Mutating a helical minibinder against a MazG nucleotide pyrophosphohydrolase domain protein

The target, a MazG domain protein from Oscillospiraceae: MTESKPHKIYCEALNKWGAEAQTLMVFEEMSELQKELCKHARGKDNREAIAEEIADVQIMLEQMMILHDCEDLVEVQKFKKTHRLKVRLEQEKWEYEHGAWQCSNCGEDNPYGLDYDTEKFSNYCPRCGAKMDLED

The starting minibinder, 67 residues long: SPERARRKAELTRAMMRNVREVARLARRIQRIARHGGSRARYFRLIDRAEQVLDNNLEVIKQLKALL

Computed backbone of the complex, before any changes:
């Protein structure tokens, strides 16, 4: 495995401060990022603050991968999850419009359900055959 | 010290409670964002999430002081 300069720095930080302290920093940096995202959702123009917190979180996640010896496992999971995301992006959705759930591909109403009975949604639109994304 | 260890355990439990509450709020917020719902409820949940995060940062600050 090829180590980069940041990798050595992350190892030194783990050795100096310890797993408990650096794990606690993960909780801190994720909380700070979440706060900035809340401010953004309320309309604050905070692009630079969001970028700062993303960087802080990424640095701590690199340290967690070293600490738990899971970089290869994370890489495998990212590959699988990205593929799943691609598949889902190719799927259509049931969309609630005008008092009914409608297929996003053909626009026809879901023939099986009332507004609130989503448990019976089909993986395929019964009108056009499009594969439907049922994940929330 | 035994007292320091007990205090750390109490703060750790508080941190984890806050983490779980933020996750619960995030799921409700996401449901509204994806499937529609009250705009007022959406922002109230955002405000609540920020309050829980503020509280948790204070808990984390106290935990850091005990390390």
């Amino acid at each position: 495995m090829t180590e980069s300069k940041p990798h050595k720095i992350y190892c030194e930080a783990l050795n100096k401060w310890g797993a408990e302290a650096q794990t606690l920093m993960v909780f801190e940096e994720m909380s700070e990022l979440q706060k900035e995202l809340c401010k953004h959702a309320r309309g604050k123009d905070n692009r630079e603050a969001i970028a700062e917190e993303i960087a802080d979180v990424q640095i701590m996640l690199e340290q967690m991968m070293i600490l738990h010896d899971c970089e290869d496992l994370v890489e495998v999971q990212k590959f699988k999850k990205t593929h799943r995301l691609k598949v889902r992006l190719e799927q259509e959705k049931w969309e609630y419009e005008h008092g009914a759930w409608q297929c996003s591909n053909c626009g026809e109403d879901n023939p099986y359900g009332l507004d609130y009975d989503t448990e019976k949604f089909s993986n395929y639109c019964p009108r056009c055959g499009a594969k439907m994304d049922l994940e929330d | 010290s035994p007292e320091r260890a007990r205090r750390k355990a109490e703060l750790t439990r508080a941190m984890m409670r806050n983490v779980r509450e933020v996750a619960r709020l995030a799921r409700r917020i996401q449901r509204i964002a994806r499937h529609g719902g009250s705009r007022a409820r959406y922002f109230r949940l955002i405000d609540r999430a920020e309050q829980v995060l503020d509280n948790n940062l204070e808990v984390i600050k106290q935990l850091k002081a005990l390390l």

The site was mainly a helical stretch of the target from Glu20 to Arg42. Toward one end it offered the hydrophobic side chains of Leu24 and Phe27. The middle held Glu28, Ser31 and Glu32, and the other end had Cys38 between the positively charged Lys35 and Arg42. The binder laid its second helix along this stretch, while its first helix added Met15, Met16 and Val19 against target Phe27 and a salt bridge from Lys8 to target Glu20.

All structures and binding outcomes here were computed, and none was measured. Each mutant was built on and compared with the best design so far, which I call the baseline.

The first mutant was Ile60Pro, in the binder's second helix, where the isoleucine rested against target Leu24, Phe27 and Glu28. The mutation was predicted to be harmful and was dropped. Proline reached the same residues, and new contacts even appeared nearby: binder Asn56 hydrogen bonded to target Ser31, and binder Lys61 and Lys64 met target Glu28 and Met25, respectively. The likely cost was in the backbone, since proline lacks the amide hydrogen a helix needs and tends to bend it.

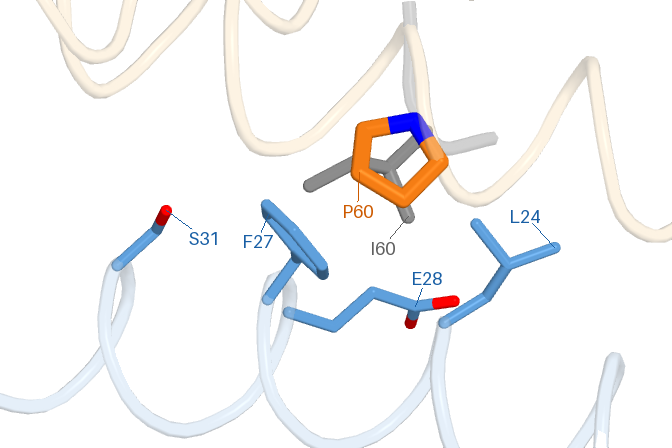
Ile60Pro beside target Leu24, Phe27, Glu28 and Ser31, with the old side chain in gray, the new one in orange and the target's residues in blue. The close-ups each come from a single predicted structure, whose polar contacts are dashed; some don't hold up in repeat predictions, and the text doesn't count them.

Asn56Gln lengthened a second-helix side chain that only grazed target Ser31. This was predicted to be helpful, and Gln56 entered the baseline. The glutamine brushed target Phe27 as well as Ser31, though both contacts were faint. Glutamine is generally more at home in a helix than asparagine, so a steadier helix may have mattered more than the added reach.

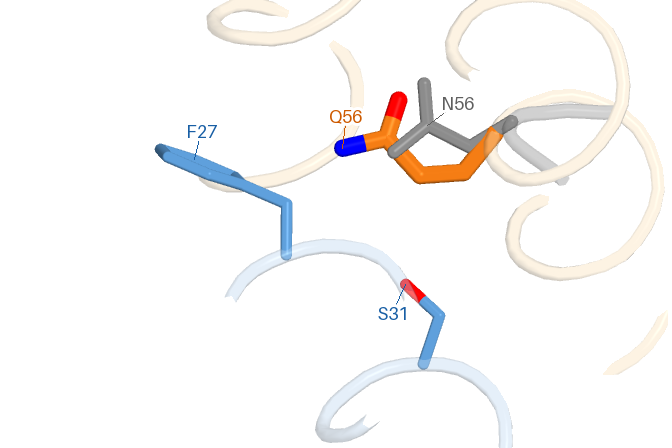
Asn56Gln with target Phe27 and Ser31.

Near the end of the second helix, Lys64Pro replaced a lysine that lay against target Leu24 and formed a salt bridge with target Glu28. It was predicted to be helpful and was carried forward. Proline kept the Leu24 contact and lost the salt bridge, so the contacts did not explain the gain. A proline is probably easier to accommodate here than at position 60, because little helix remains after it.

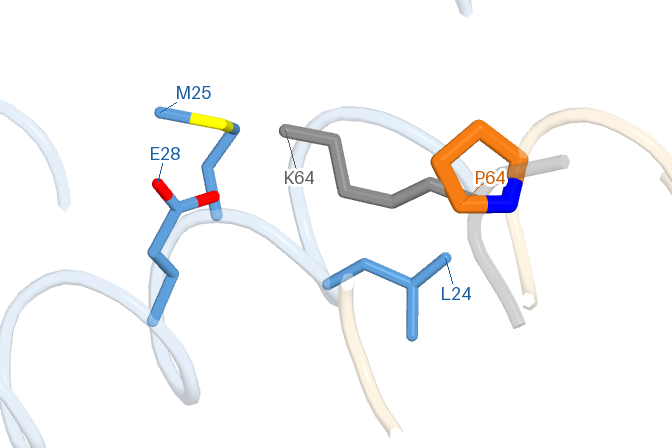
Lys64Pro with target Leu24, Met25 and Glu28.

The next mutant combined Leu57Gln and Leu67Ala. Binder Leu57 sat in the second helix at the center of the interface, among target Glu28, Ser31, Glu32 and Lys35, and the terminal Leu67 covered target Glu20 and Ala21. Together the mutations were predicted to be very harmful, and neither was kept. Gln57 held on to Ser31 and Lys35, hydrogen bonding to the latter, but let go of both glutamates, while Ala67 made no lasting contact. Lost nonpolar packing was the likely cause, though the blame could not be divided between the positions.

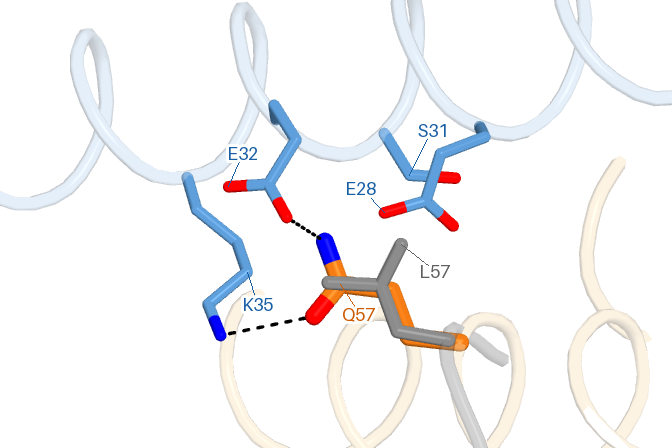
Leu57Gln with target Glu28, Ser31, Glu32 and Lys35.

Leu57Arg changed only that central leucine, with its contacts to target Glu28, Ser31, Glu32 and Lys35. The prediction was that it would be very harmful, so the leucine stayed. Arginine formed a salt bridge with Glu32, but it gave up the packing and brought a positive charge close to Lys35. Glutamate and lysine have hydrocarbon stems beneath their charged tips, and this patch apparently suited a side chain that covered the stems better than one that paired with the tips.

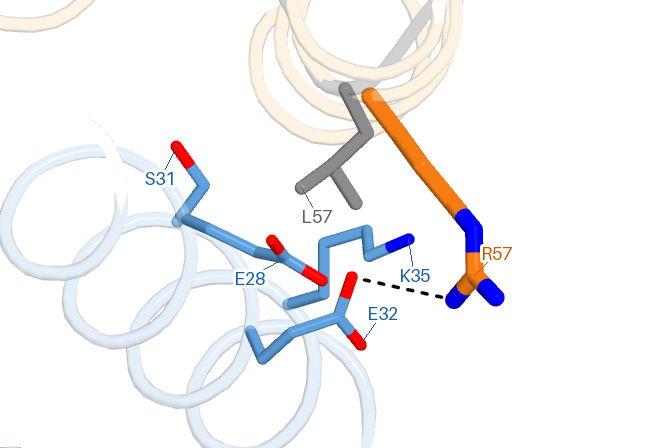
Leu57Arg with target Glu28, Ser31, Glu32 and Lys35.

Ala49Val enlarged a second-helix residue that just reached target Cys38. It was predicted to be harmless but no improvement, and the baseline kept alanine. Valine did settle against Cys38. Any benefit from that may have been too small to register, or offset by the poorer fit of a beta-branched residue in a helix.

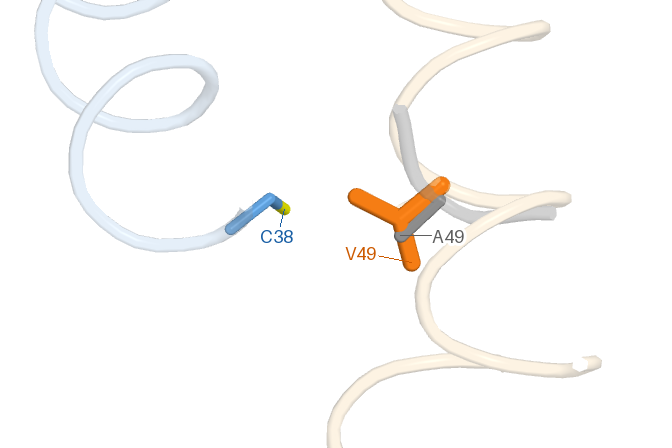
Ala49Val with target Cys38.

Asp47Gly removed a second-helix carboxylate that formed a salt bridge with target Arg42. The predicted effect was harmful, and the mutation was discarded. Glycine had no stable contact with the target. Losing the charge pair was a plausible cause, but glycine also loosens helices, and this mutant alone could not separate the two effects.

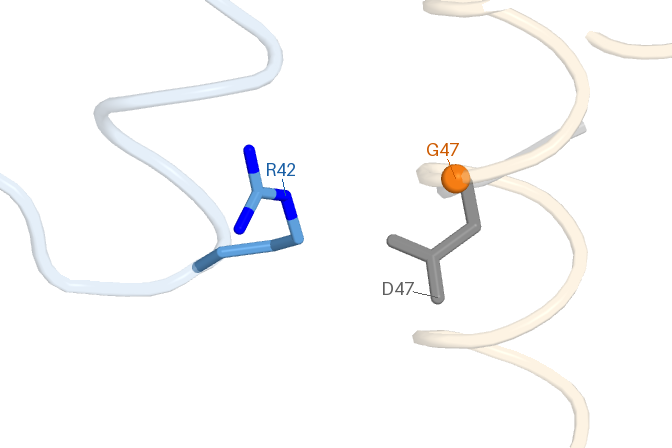
Asp47Gly with target Arg42.

At the binder's tail, Leu67Phe put an aromatic ring in place of the leucine lying on target Glu20 and Ala21. This swap was predicted to be harmful and was not adopted. Phenylalanine still touched Glu20 but traded Ala21 for target Leu24. The larger, flatter side chain probably fitted the spot over Ala21 less well, despite being hydrophobic too.

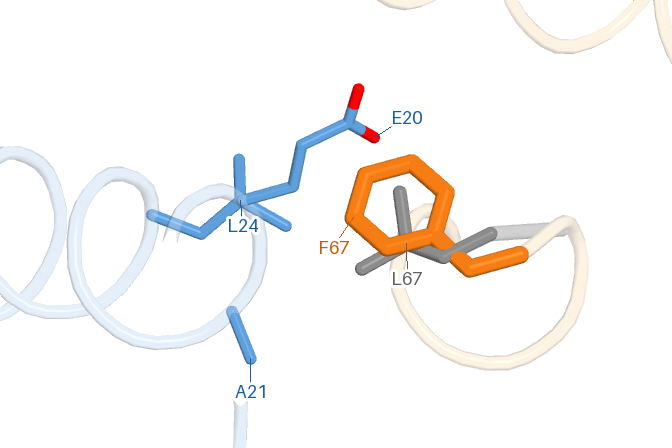
Leu67Phe with target Glu20, Ala21 and Leu24.

Asp47Gln returned to the aspartate paired with target Arg42, this time substituting a neutral amide. It was predicted to be harmful, leaving Asp47 in place. Glutamine made no persistent contact with the target. Because glutamine suits helices well, a floppy backbone could hardly explain this result, and the missing negative charge became the simplest explanation for both mutants at this position.

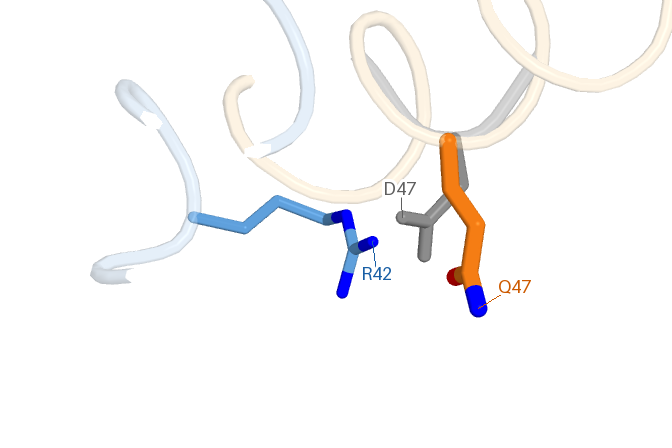
Asp47Gln with target Arg42.

Arg34Phe altered the binder's first helix. This arginine had been near the like-charged target Arg88 in the starting design, though it had no regular target contact in the baseline. The mutation was predicted to be harmless, with no gain, and was left out. Phenylalanine found no partner either, which suggested that neither the charge nor the ring mattered much there.

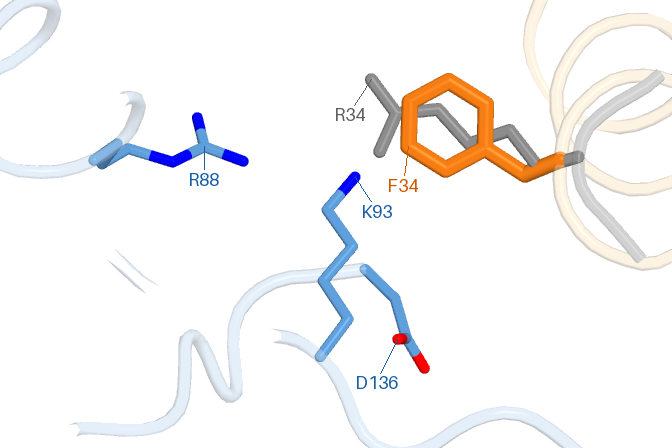
Arg34Phe with target Arg88, Lys93 and Asp136.

Glu50Leu and Ile60Phe came together, both in the second helix. In the baseline, Glu50 formed a salt bridge with target Arg42, and Ile60 leaned on target Phe27 and Glu28. The pair was predicted to be very harmful and was rejected. Leu50 lay against target Lys35 and Cys38 with the salt bridge gone, and Phe60 kept the isoleucine's partners. Elsewhere, binder Asp47 gained packing against Arg42, but binder Leu57 lost target Glu28 and binder Pro64 lost target Leu24. The missing charge, a bulky ring propping the helix away from the target, or both could have been responsible.

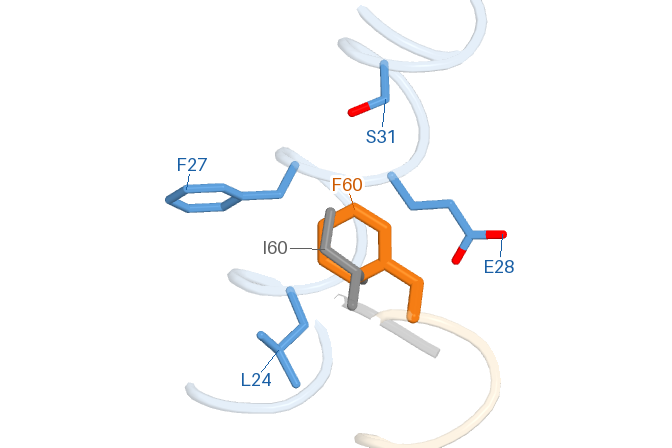
Ile60Phe with target Leu24, Phe27, Glu28 and Ser31.

Another double mutant, Arg41Thr with Lys61Ala, replaced positively charged second-helix residues that had no consistent contact with the target. It was predicted to be helpful, and both mutations joined the baseline. Neither new residue engaged the target, so the contacts offered no explanation. Reduced positive charge may have eased the approach to target Lys35 and Arg42, or alanine may have steadied the helix, but neither mutation was tested alone.

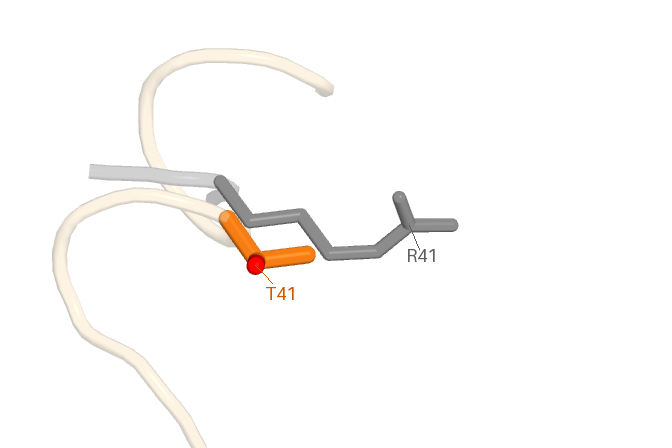
Arg41Thr, with no target residue near enough to be drawn.

Glu3Ala took a negative charge off the start of the first helix, away from the interface. Predicted to be harmless but no better, it was not retained. Alanine was also out of contact with the target, which probably explained the indifference.

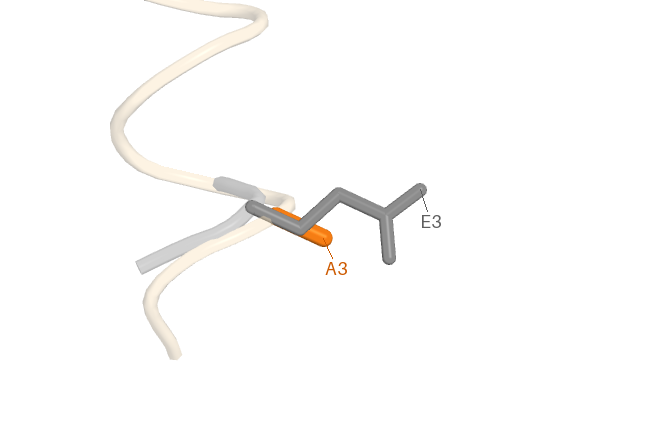
Glu3Ala, with no target residue close enough to show.

Glu3Ala then reappeared alongside Ala26Gly, at another first-helix position without a settled target contact. The combination was predicted to be harmless, about level with the baseline, which stayed as it was. Neither replacement picked up a contact. The first helix seemed able to absorb a glycine at this point.

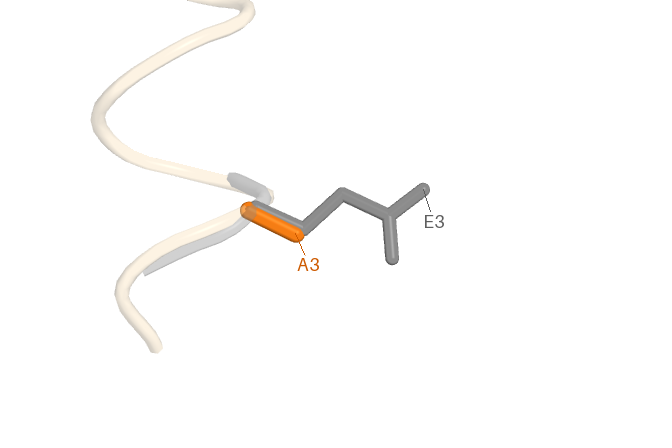
Glu3Ala in the double mutant, with no target residue in drawing range.

Glu58Asp shortened an acidic side chain that directly followed binder Leu57 but had no sustained contact of its own. The change was predicted to be harmless, without benefit, and Glu58 remained. Aspartate likewise stayed off the target. A helix turns about 100 degrees per residue, so the neighbor of a sensitive position can face elsewhere and tolerate change.

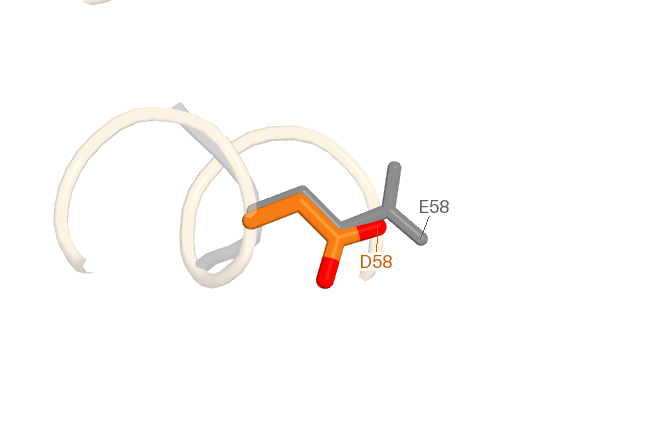
Glu58Asp, with no target residue near enough to appear.

Pro64Lys restored the original residue where the proline was touching target Leu24. The reversal was predicted to be harmless, making no real difference, so Pro64 stayed. Lysine touched Leu24 and regained its salt bridge with target Glu28. Proline's earlier advantage thus did not recur, perhaps because the baseline now carried Thr41 and Ala61. In neither comparison did having the salt bridge bring a net gain.

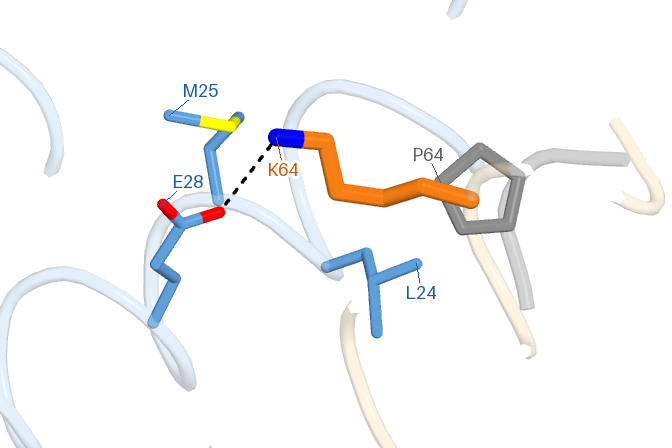
Pro64Lys with target Leu24, Met25 and Glu28.

The best design overall carried Arg41Thr, Asn56Gln, Lys61Ala and Lys64Pro. It was predicted to be far better than the start, with a confidently modelled interface.

Its sequence: SPERARRKAELTRAMMRNVREVARLARRIQRIARHGGSRATYFRLIDRAEQVLDNQLEVIAQLPALL

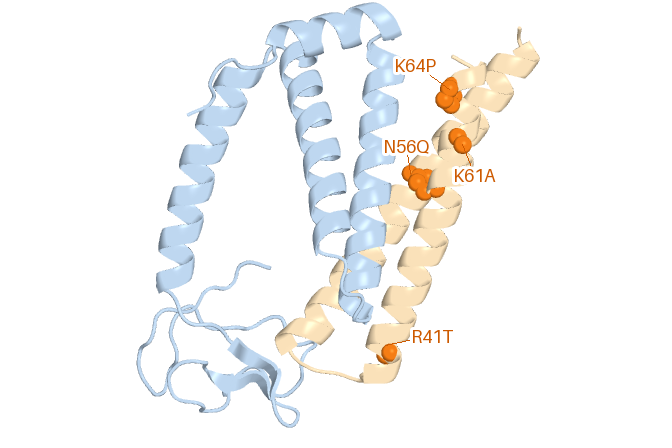
The final complex, with the target in pale blue, the binder in pale orange and the side chains changed by Arg41Thr, Asn56Gln, Lys61Ala and Lys64Pro as orange spheres.

For this target, the predictions favored medium-sized aliphatic side chains along the binding face: binder Leu57 among target Glu28, Ser31, Glu32 and Lys35, Ile60 against target Leu24, Phe27 and Glu28, and Leu67 over target Glu20 and Ala21. They also favored negative charge facing target Arg42, clearly at binder Asp47 and less certainly at Glu50. The binder's Met15, Met16 and Val19 around target Phe27, its hydrophobic Phe43, Ile46, Leu53 and Leu63, and its salt bridges from Lys8 to target Glu20 and Asp54 to target Lys35 were all present in the final design but were never tested.

The predictions argued against polar or charged residues at binder position 57, proline at 60, a neutral residue at 47 and phenylalanine at 67, and possibly at 60. The predicted gains came from the rim of the interface and beyond it, with glutamine at 56 and fewer positive charges on the second helix, while the central packing was left intact.